# Designing a minibinder for a Methanosarcina protein adenylyltransferase

## The starting interface

The starting design is an 85-residue helical minibinder against a protein adenylyltransferase from Methanosarcina, possibly just one domain of it. Every structure and outcome here is a computed prediction, not an assay result.

Target: MQTAEEREELFRKISSFLKKYGATRVSIFGSYVRGEEKPESDIDVLVEFADRKSLLTLVNIELELSDYLGIKVDLLTEKSISPYLIDGIKKEAKVISE

Starting design: SKEELKEKLKELLIKAGFDESVVEELMENPHSKSIYDLMTEAAEGAKKYSPRASIIILKAAKFAVANNDEEMLREAIELIEKFLQ

Folding the sequences together gives this model.
Amino acid sequence: MQTAEEREELFRKISSFLKKYGATRVSIFGSYVRGEEKPESDIDVLVEFADRKSLLTLVNIELELSDYLGIKVDLLTEKSISPYLIDGIKKEAKVISE
Amino acid sequence: SKEELKEKLKELLIKAGFDESVVEELMENPHSKSIYDLMTEAAEGAKKYSPRASIIILKAAKFAVANNDEEMLREAIELIEKFLQ
């Protein structure tokens, strides 16, 4: 379990990283928002980009971010989320950059 | 069609030697919370490619299926075909 200060620093690292790739909005959801993460938990990140990213670019961004943090990252775009799940995700999501 | 591309992608992933149950789960439930762990296990168990190459292949497939986007599905197929030779 991370302290609130450690979690805030983690979120700042994520937002700074993704902004360098042109992210226009970055949100965290799932266990890291609820404070329920385990050592093996992925961090769930919802990202919006201004422009379409190629498939390999998206994979590279996810892998590089995971390597940078030392934490498994599940990077999602709004288009990649089931319409039936998106409202629930947006309800719990914490916007960490806009 | 997107369904034809998804069937081709599934066939290629199985031909590449990835665990068929993991491939099926990826194709049906790419948004599943368990899919990341399943892909990691499949990549580590793969015999034909390094774990790093394997996870790139599987993540590309996951992104393409999750986005349900014809261009991404074609990109994923092209990537895997290069690895298969």

Residues belong to the binder unless marked as the target's. Helix 4 lays F63 across target L55, L58, V59 and E62, while R52, K59 and K62 form salt bridges with target D67, E62 and D74. Helix 5 meets target L55 and L56, helix 3 meets target K72, and loop residue H31 rests on target S80 and I81.

Each trial makes substitutions in the parent sequence, the best design so far, and is compared with it.

## Helix 1 and the region around target L55

Problem 1: Does A16L hurt binding?

Solution: No, predicted binding is essentially unchanged, and the parent sequence stays. Neither alanine nor leucine at this helix 1 position steadily touches the target.

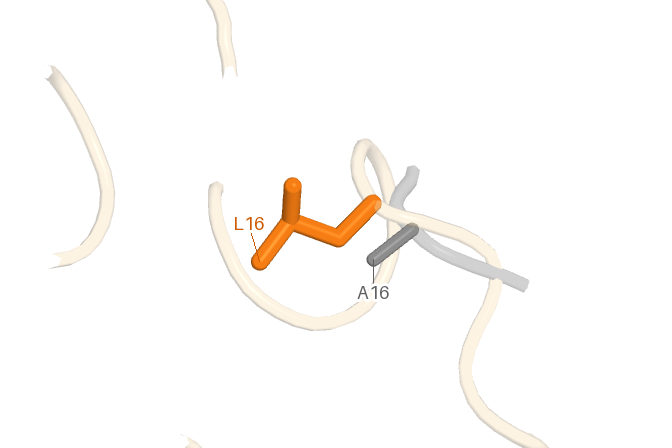
A16L, with no target residue near enough to draw; close-ups show old side chains in gray, new ones in orange and target residues in blue. Here and below, any dashes link polar atoms that lie close in one sampled model; the text counts only contacts that most of the models share.

Problem 2: Does A60G/N67E/E75Q make the binder less effective?

Solution: No, it is predicted to be more effective and becomes the parent sequence. In helix 4, E67 adds a hydrogen bond to target T77, while G60 only grazes target L55 and V59. Q75 loses the salt bridge to target R52 but still holds target L55. I56 and M72 now pack on target V59 and L55, respectively, perhaps because glycine makes room, though no substitution is tested alone.

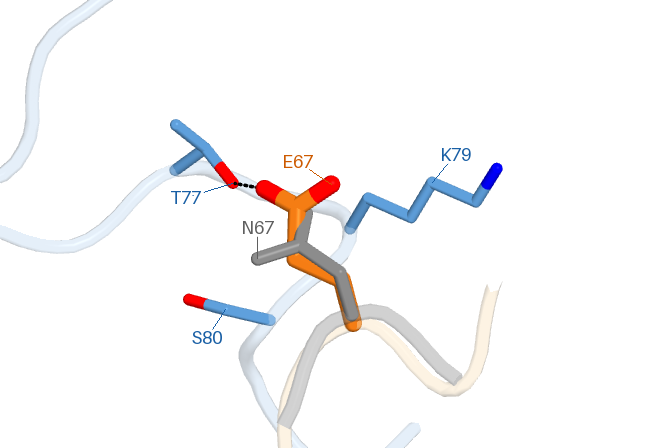
N67E with target T77, K79 and S80.

Problem 3: Is D69H predicted to improve on the parent sequence?

Solution: No, it is a step backward. The loop aspartate bridges target R52 and K79, whereas histidine merely brushes the arginine. These two basic residues apparently favor a negative partner.

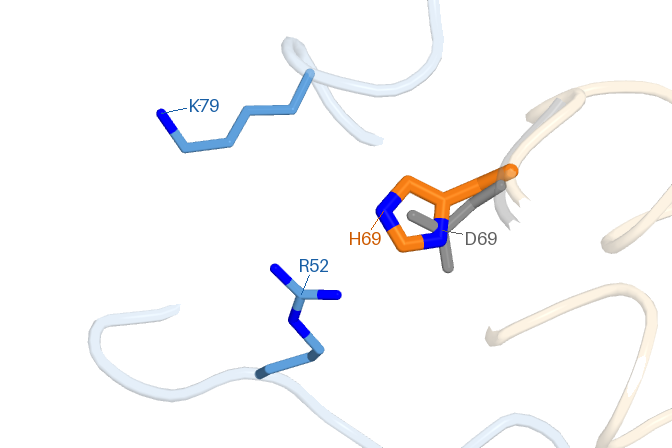
D69H with target R52 and K79.

Problem 4: Is G60F/K62H/Q75H a stronger binder or a weaker one?

Solution: A far weaker one, by prediction, with no reliable placement on the target. Phenylalanine may crowd target L55 and V59. The histidines replace K62's salt bridge to target D74 and Q75's hydrogen bond to the target L55 backbone.

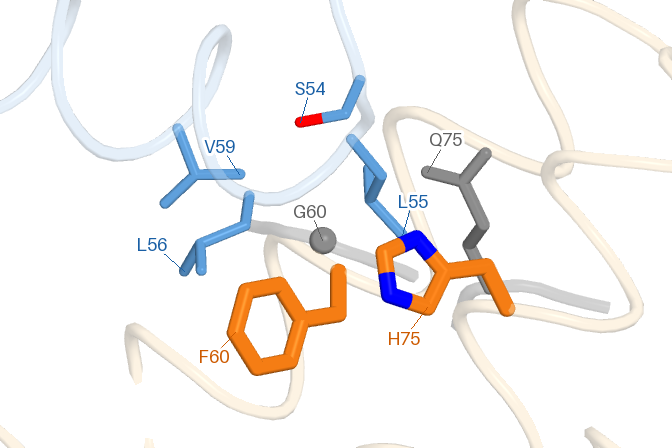
G60F and Q75H with target S54, L55, L56 and V59.

## Helices 3 and 4

Problem 5: Classify binding after Y36I/L38R/E67D/M72L as increased, decreased or unchanged.

Solution: About unchanged in the model, so the parent sequence stays. I36 loses tyrosine's hydrogen bond to target D74 but packs against it and target D42. D67 keeps the bond to target T77, L72 still covers target L55, and position 38 makes no steady contact.

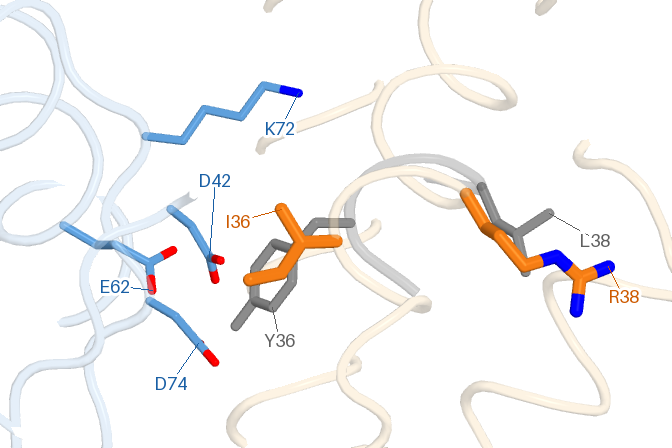
Y36I and L38R with target D42, E62, K72 and D74.

Problem 6: Does Y36Q/K59I/E67A/Q75R hurt binding?

Solution: Yes, severely in the prediction, which finds no convincing complex. Isoleucine cannot keep K59's salt bridge to target E62, nor alanine E67's hydrogen bond to target T77. The parent's contacts with target D74 and L55 are also at risk, so the blame is uncertain.

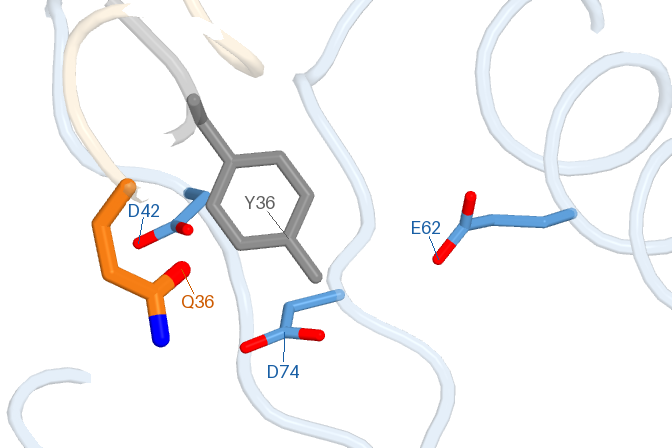
Y36Q, laid onto the earlier design's pose, with target D42, E62 and D74.

Problem 7: Does F63M make the binder less effective?

Solution: No, it is predicted to be more effective and becomes the parent sequence. Phenylalanine touches target L55, L58, V59, E62 and L75, while methionine packs on just the first two. H31 also gains a hydrogen bond to the target S82 backbone. A flexible hydrophobic chain may seat helix 4 better than a rigid ring.

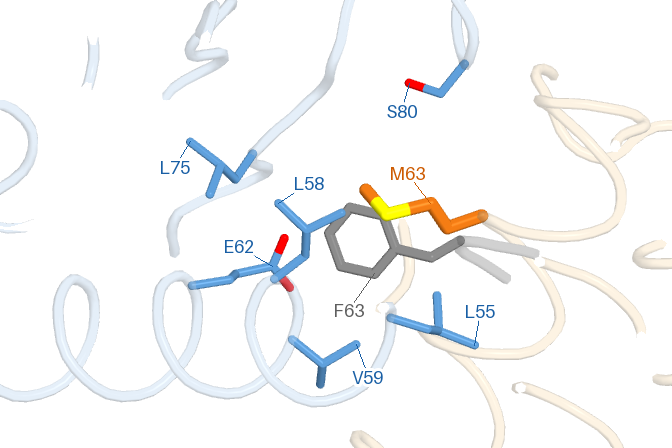
F63M with target L55, L58, V59, E62, L75 and S80.

Problem 8: Is Y36R/R52K/I55E/E67N predicted to improve on the parent sequence?

Solution: No, it is a large step backward, and the binder shifts. R36 bridges target D42 but loses tyrosine's contacts with target K72 and V73. K52 loses the salt bridge to target D67, and N67 the one to target R52. E55 puts a charge against hydrophobic target L63, probably another cost.

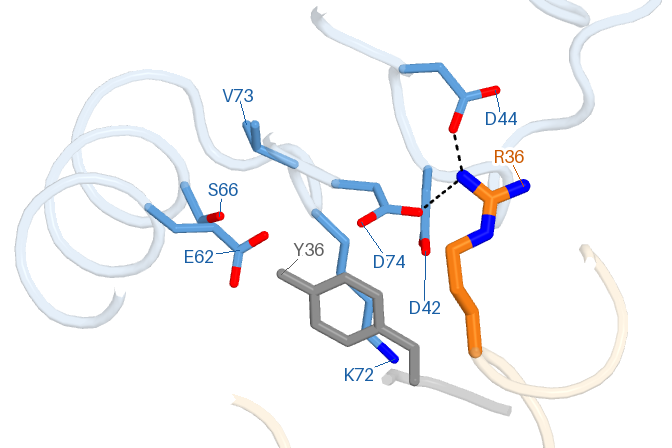
Y36R with nearby target residues including D42, K72, V73 and D74.

Problem 9: Is L38R/I55L/E67N a stronger binder or a weaker one?

Solution: It is predicted to be weaker. Leucine at 55 loses isoleucine's packing on target L63. N67 still bonds to target T77 but gives up target R52 and K79, suggesting that glutamate's charge or reach matters. Position 38 stays out of contact.

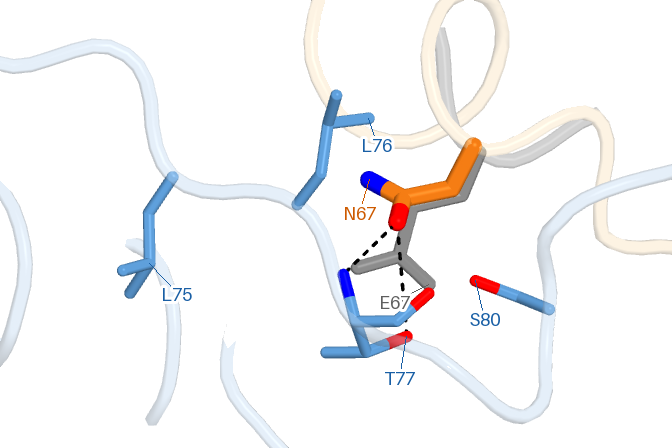
E67N, with the old binder laid onto the new pose, beside target L75, L76, T77 and S80.

Problem 10: Classify binding after S34E/I55L/E67D/Q75E as increased, decreased or unchanged.

Solution: Decreased, in the model. The shorter D67 now only skims target T77 and S80, and H31 loses its backbone hydrogen bonds. E34 loses serine's faint contact with target D42 and D74, which may repel it. Leucine 55 keeps target L63 this time, and E75 bridges target R52, apparently without compensating.

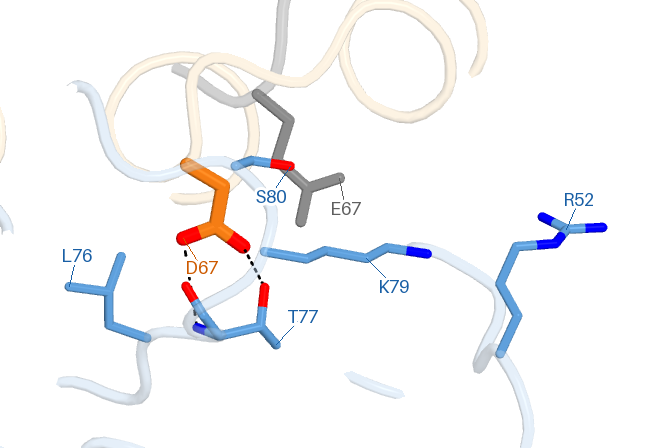
E67D with target R52, L76, T77, K79 and S80.

## The loop before helix 3, and helix 5

Problem 11: Does E24D/H31N/Y36V/D37N hurt binding?

Solution: No, it is predicted to help, and the variant becomes the parent sequence. Compact V36 packs on target D42, K72 and D74, and N37 adds a hydrogen bond to target K72. N31 retains only the bond to the target S80 backbone, and position 24 makes no steady contact. K62 regains target D74. Less bulk and negative charge may suit this partly acidic surface, but the credit cannot be divided.

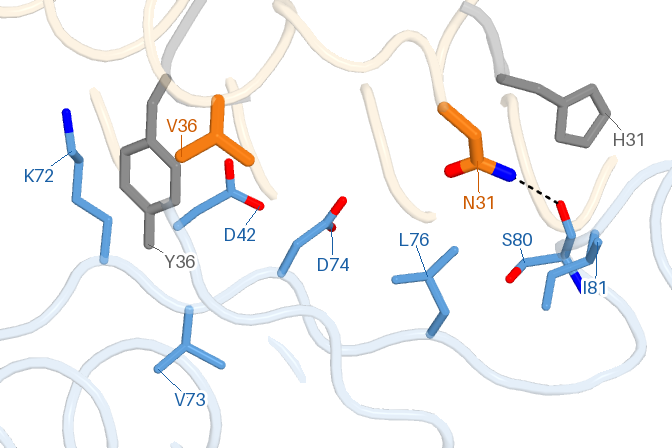
Y36V and H31N with target residues including D42, K72, D74 and S80.

Problem 12: Does G45K/E71D/M72L make the binder less effective?

Solution: Yes, it is predicted to be less effective. L72 packs on target L55 as methionine does, position 45 stays out of contact, and D71 loses only a glancing touch on target R52. The contacts do not explain the decline.

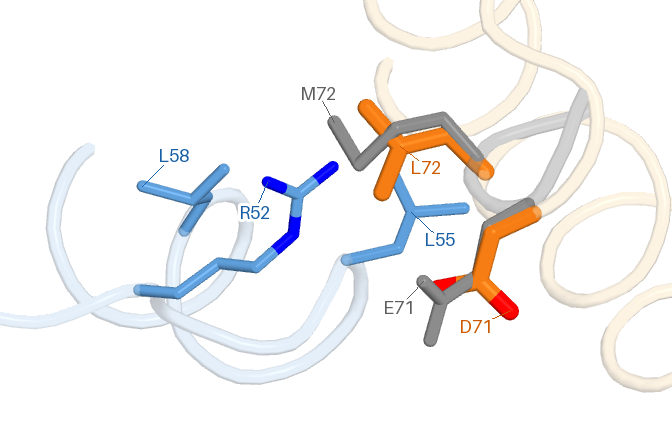
M72L and E71D with target R52, L55 and L58.

Problem 13: Is A66S/E67D/Q75S/L79K predicted to improve on the parent sequence?

Solution: No, it is much worse, with no trustworthy bound structure. The shorter D67 and S75 may fall short of target T77 and L55. S66 adds polarity where alanine packs on target S80, and K79 brings charge near target L56.

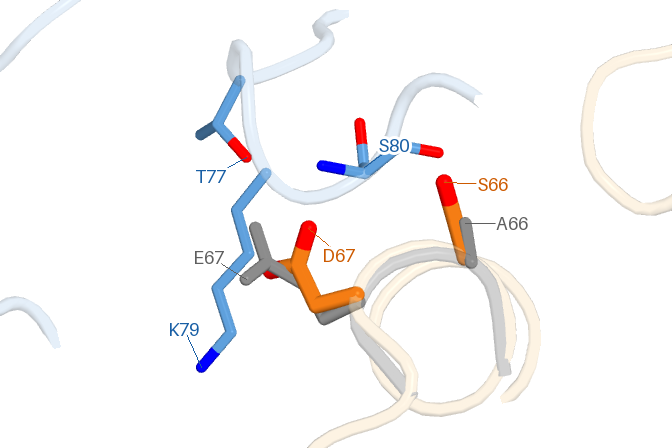
E67D and A66S, laid onto the earlier design's pose, with target T77, K79 and S80.

Problem 14: Is I55F/A64F/M72E/A76R a stronger binder or a weaker one?

Solution: A much weaker one in the model, which cannot place it reliably. A ring replaces the isoleucine on target L63, while another ring and two charges surround target L55. Crowding and buried charge are both plausible causes.

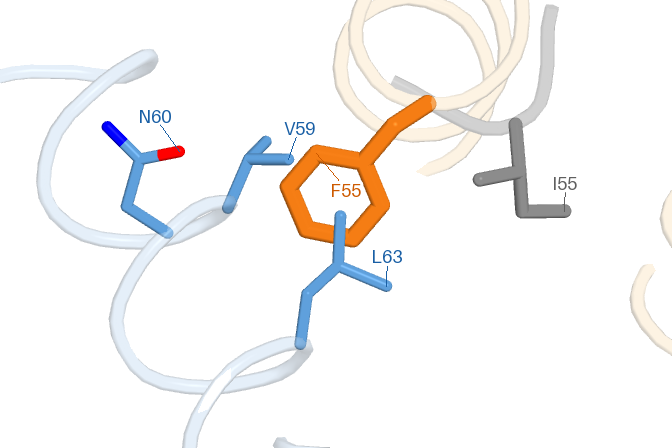
I55F, laid onto the earlier design's pose, with target V59, N60 and L63.

## The charged contacts

Problem 15: Classify binding after V36L/K59E/K62R/A76F as increased, decreased or unchanged.

Solution: Sharply decreased, by prediction, with no dependable complex. K59E reverses the charge facing target E62, likely turning attraction into repulsion. The other substitutions add bulk near target D42, D74 and L55 and may contribute.

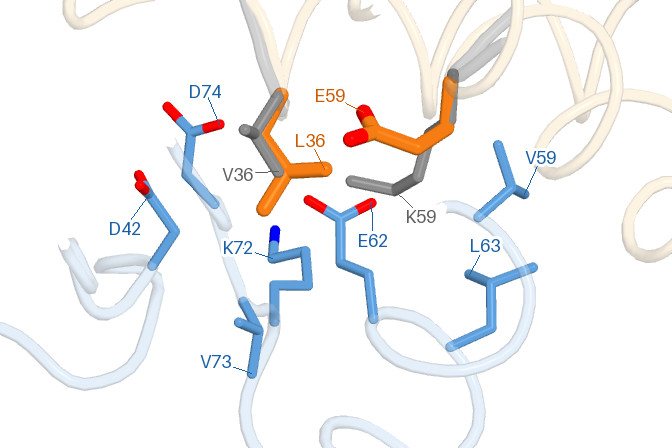
K59E and V36L, laid onto the earlier design's pose, with target residues including D42, E62, K72 and D74.

Problem 16: Does E71D hurt binding?

Solution: No, predicted binding is about the same, and the parent sequence stays. Either acid only grazes target R52. This suggests that trial 12's decline involves G45K or M72L.

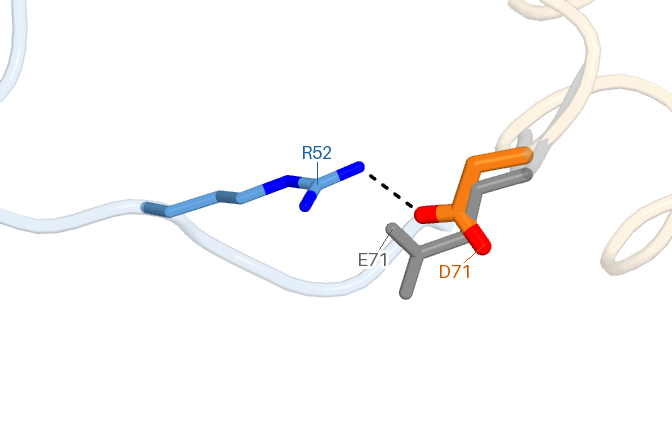
E71D with target R52.

Problem 17: Does T40K/R52N/K62L/D69N make the binder less effective?

Solution: Yes, it is predicted to be far less effective, with no credible binding position. Neutral residues at 52, 62 and 69 cannot form the parent's salt bridges to target D67, D74, R52 and K79. K40 may also repel target K72.

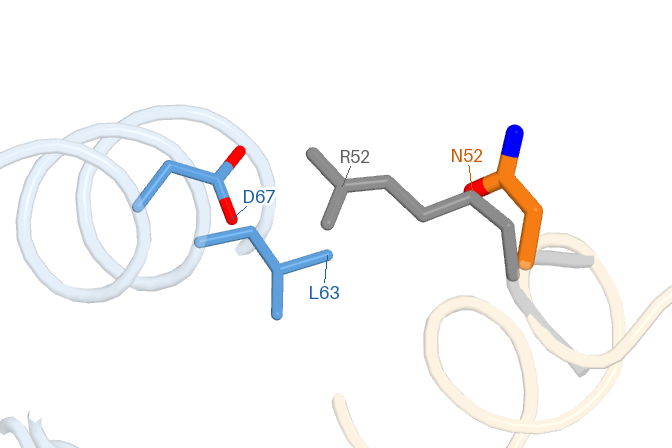
R52N, laid onto the earlier design's pose, with target L63 and D67.

## The whole interface

The best design comes from trial 11 and carries A60G/N67E/E75Q, F63M and E24D/H31N/Y36V/D37N. Its modelled interface is confident, and it is predicted to bind far better than the start.

Final design: SKEELKEKLKELLIKAGFDESVVDELMENPNSKSIVNLMTEAAEGAKKYSPRASIIILKGAKMAVAENDEEMLRQAIELIEKFLQ

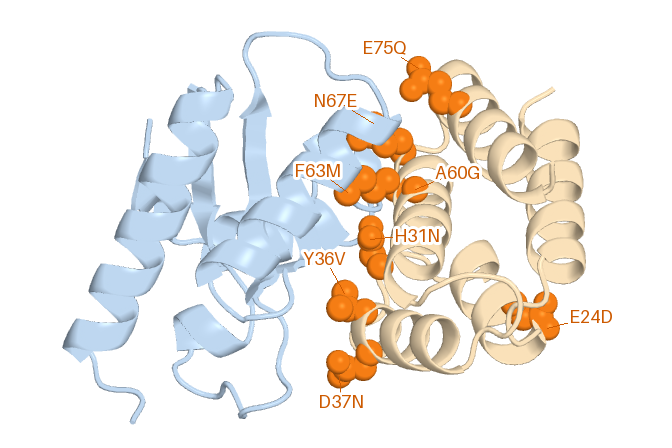
The final complex, with the target pale blue, the binder pale orange and side chains that differ from the start as orange spheres.

The predictions favor hydrophobic side chains at 55, 56, 63 and 72 over target L55, L58, V59 and L63, with methionine preferred to phenylalanine at 63 and a small residue at 60. Around this core they favor positive R52, K59 and K62 opposite target D67, E62 and D74, and negative D69 between target R52 and K79.

The best design's hydrogen bonds come from residues including N31, N37, E67 and Q75, reaching target S80, K72, T77 and L55, with compact V36 packing beside target K72. The predictions disfavor removing or reversing the paired charges and adding bulk or charge around target L55. Only the preferences at 63 and 69 rest on single substitutions; the others are inferred from combinations.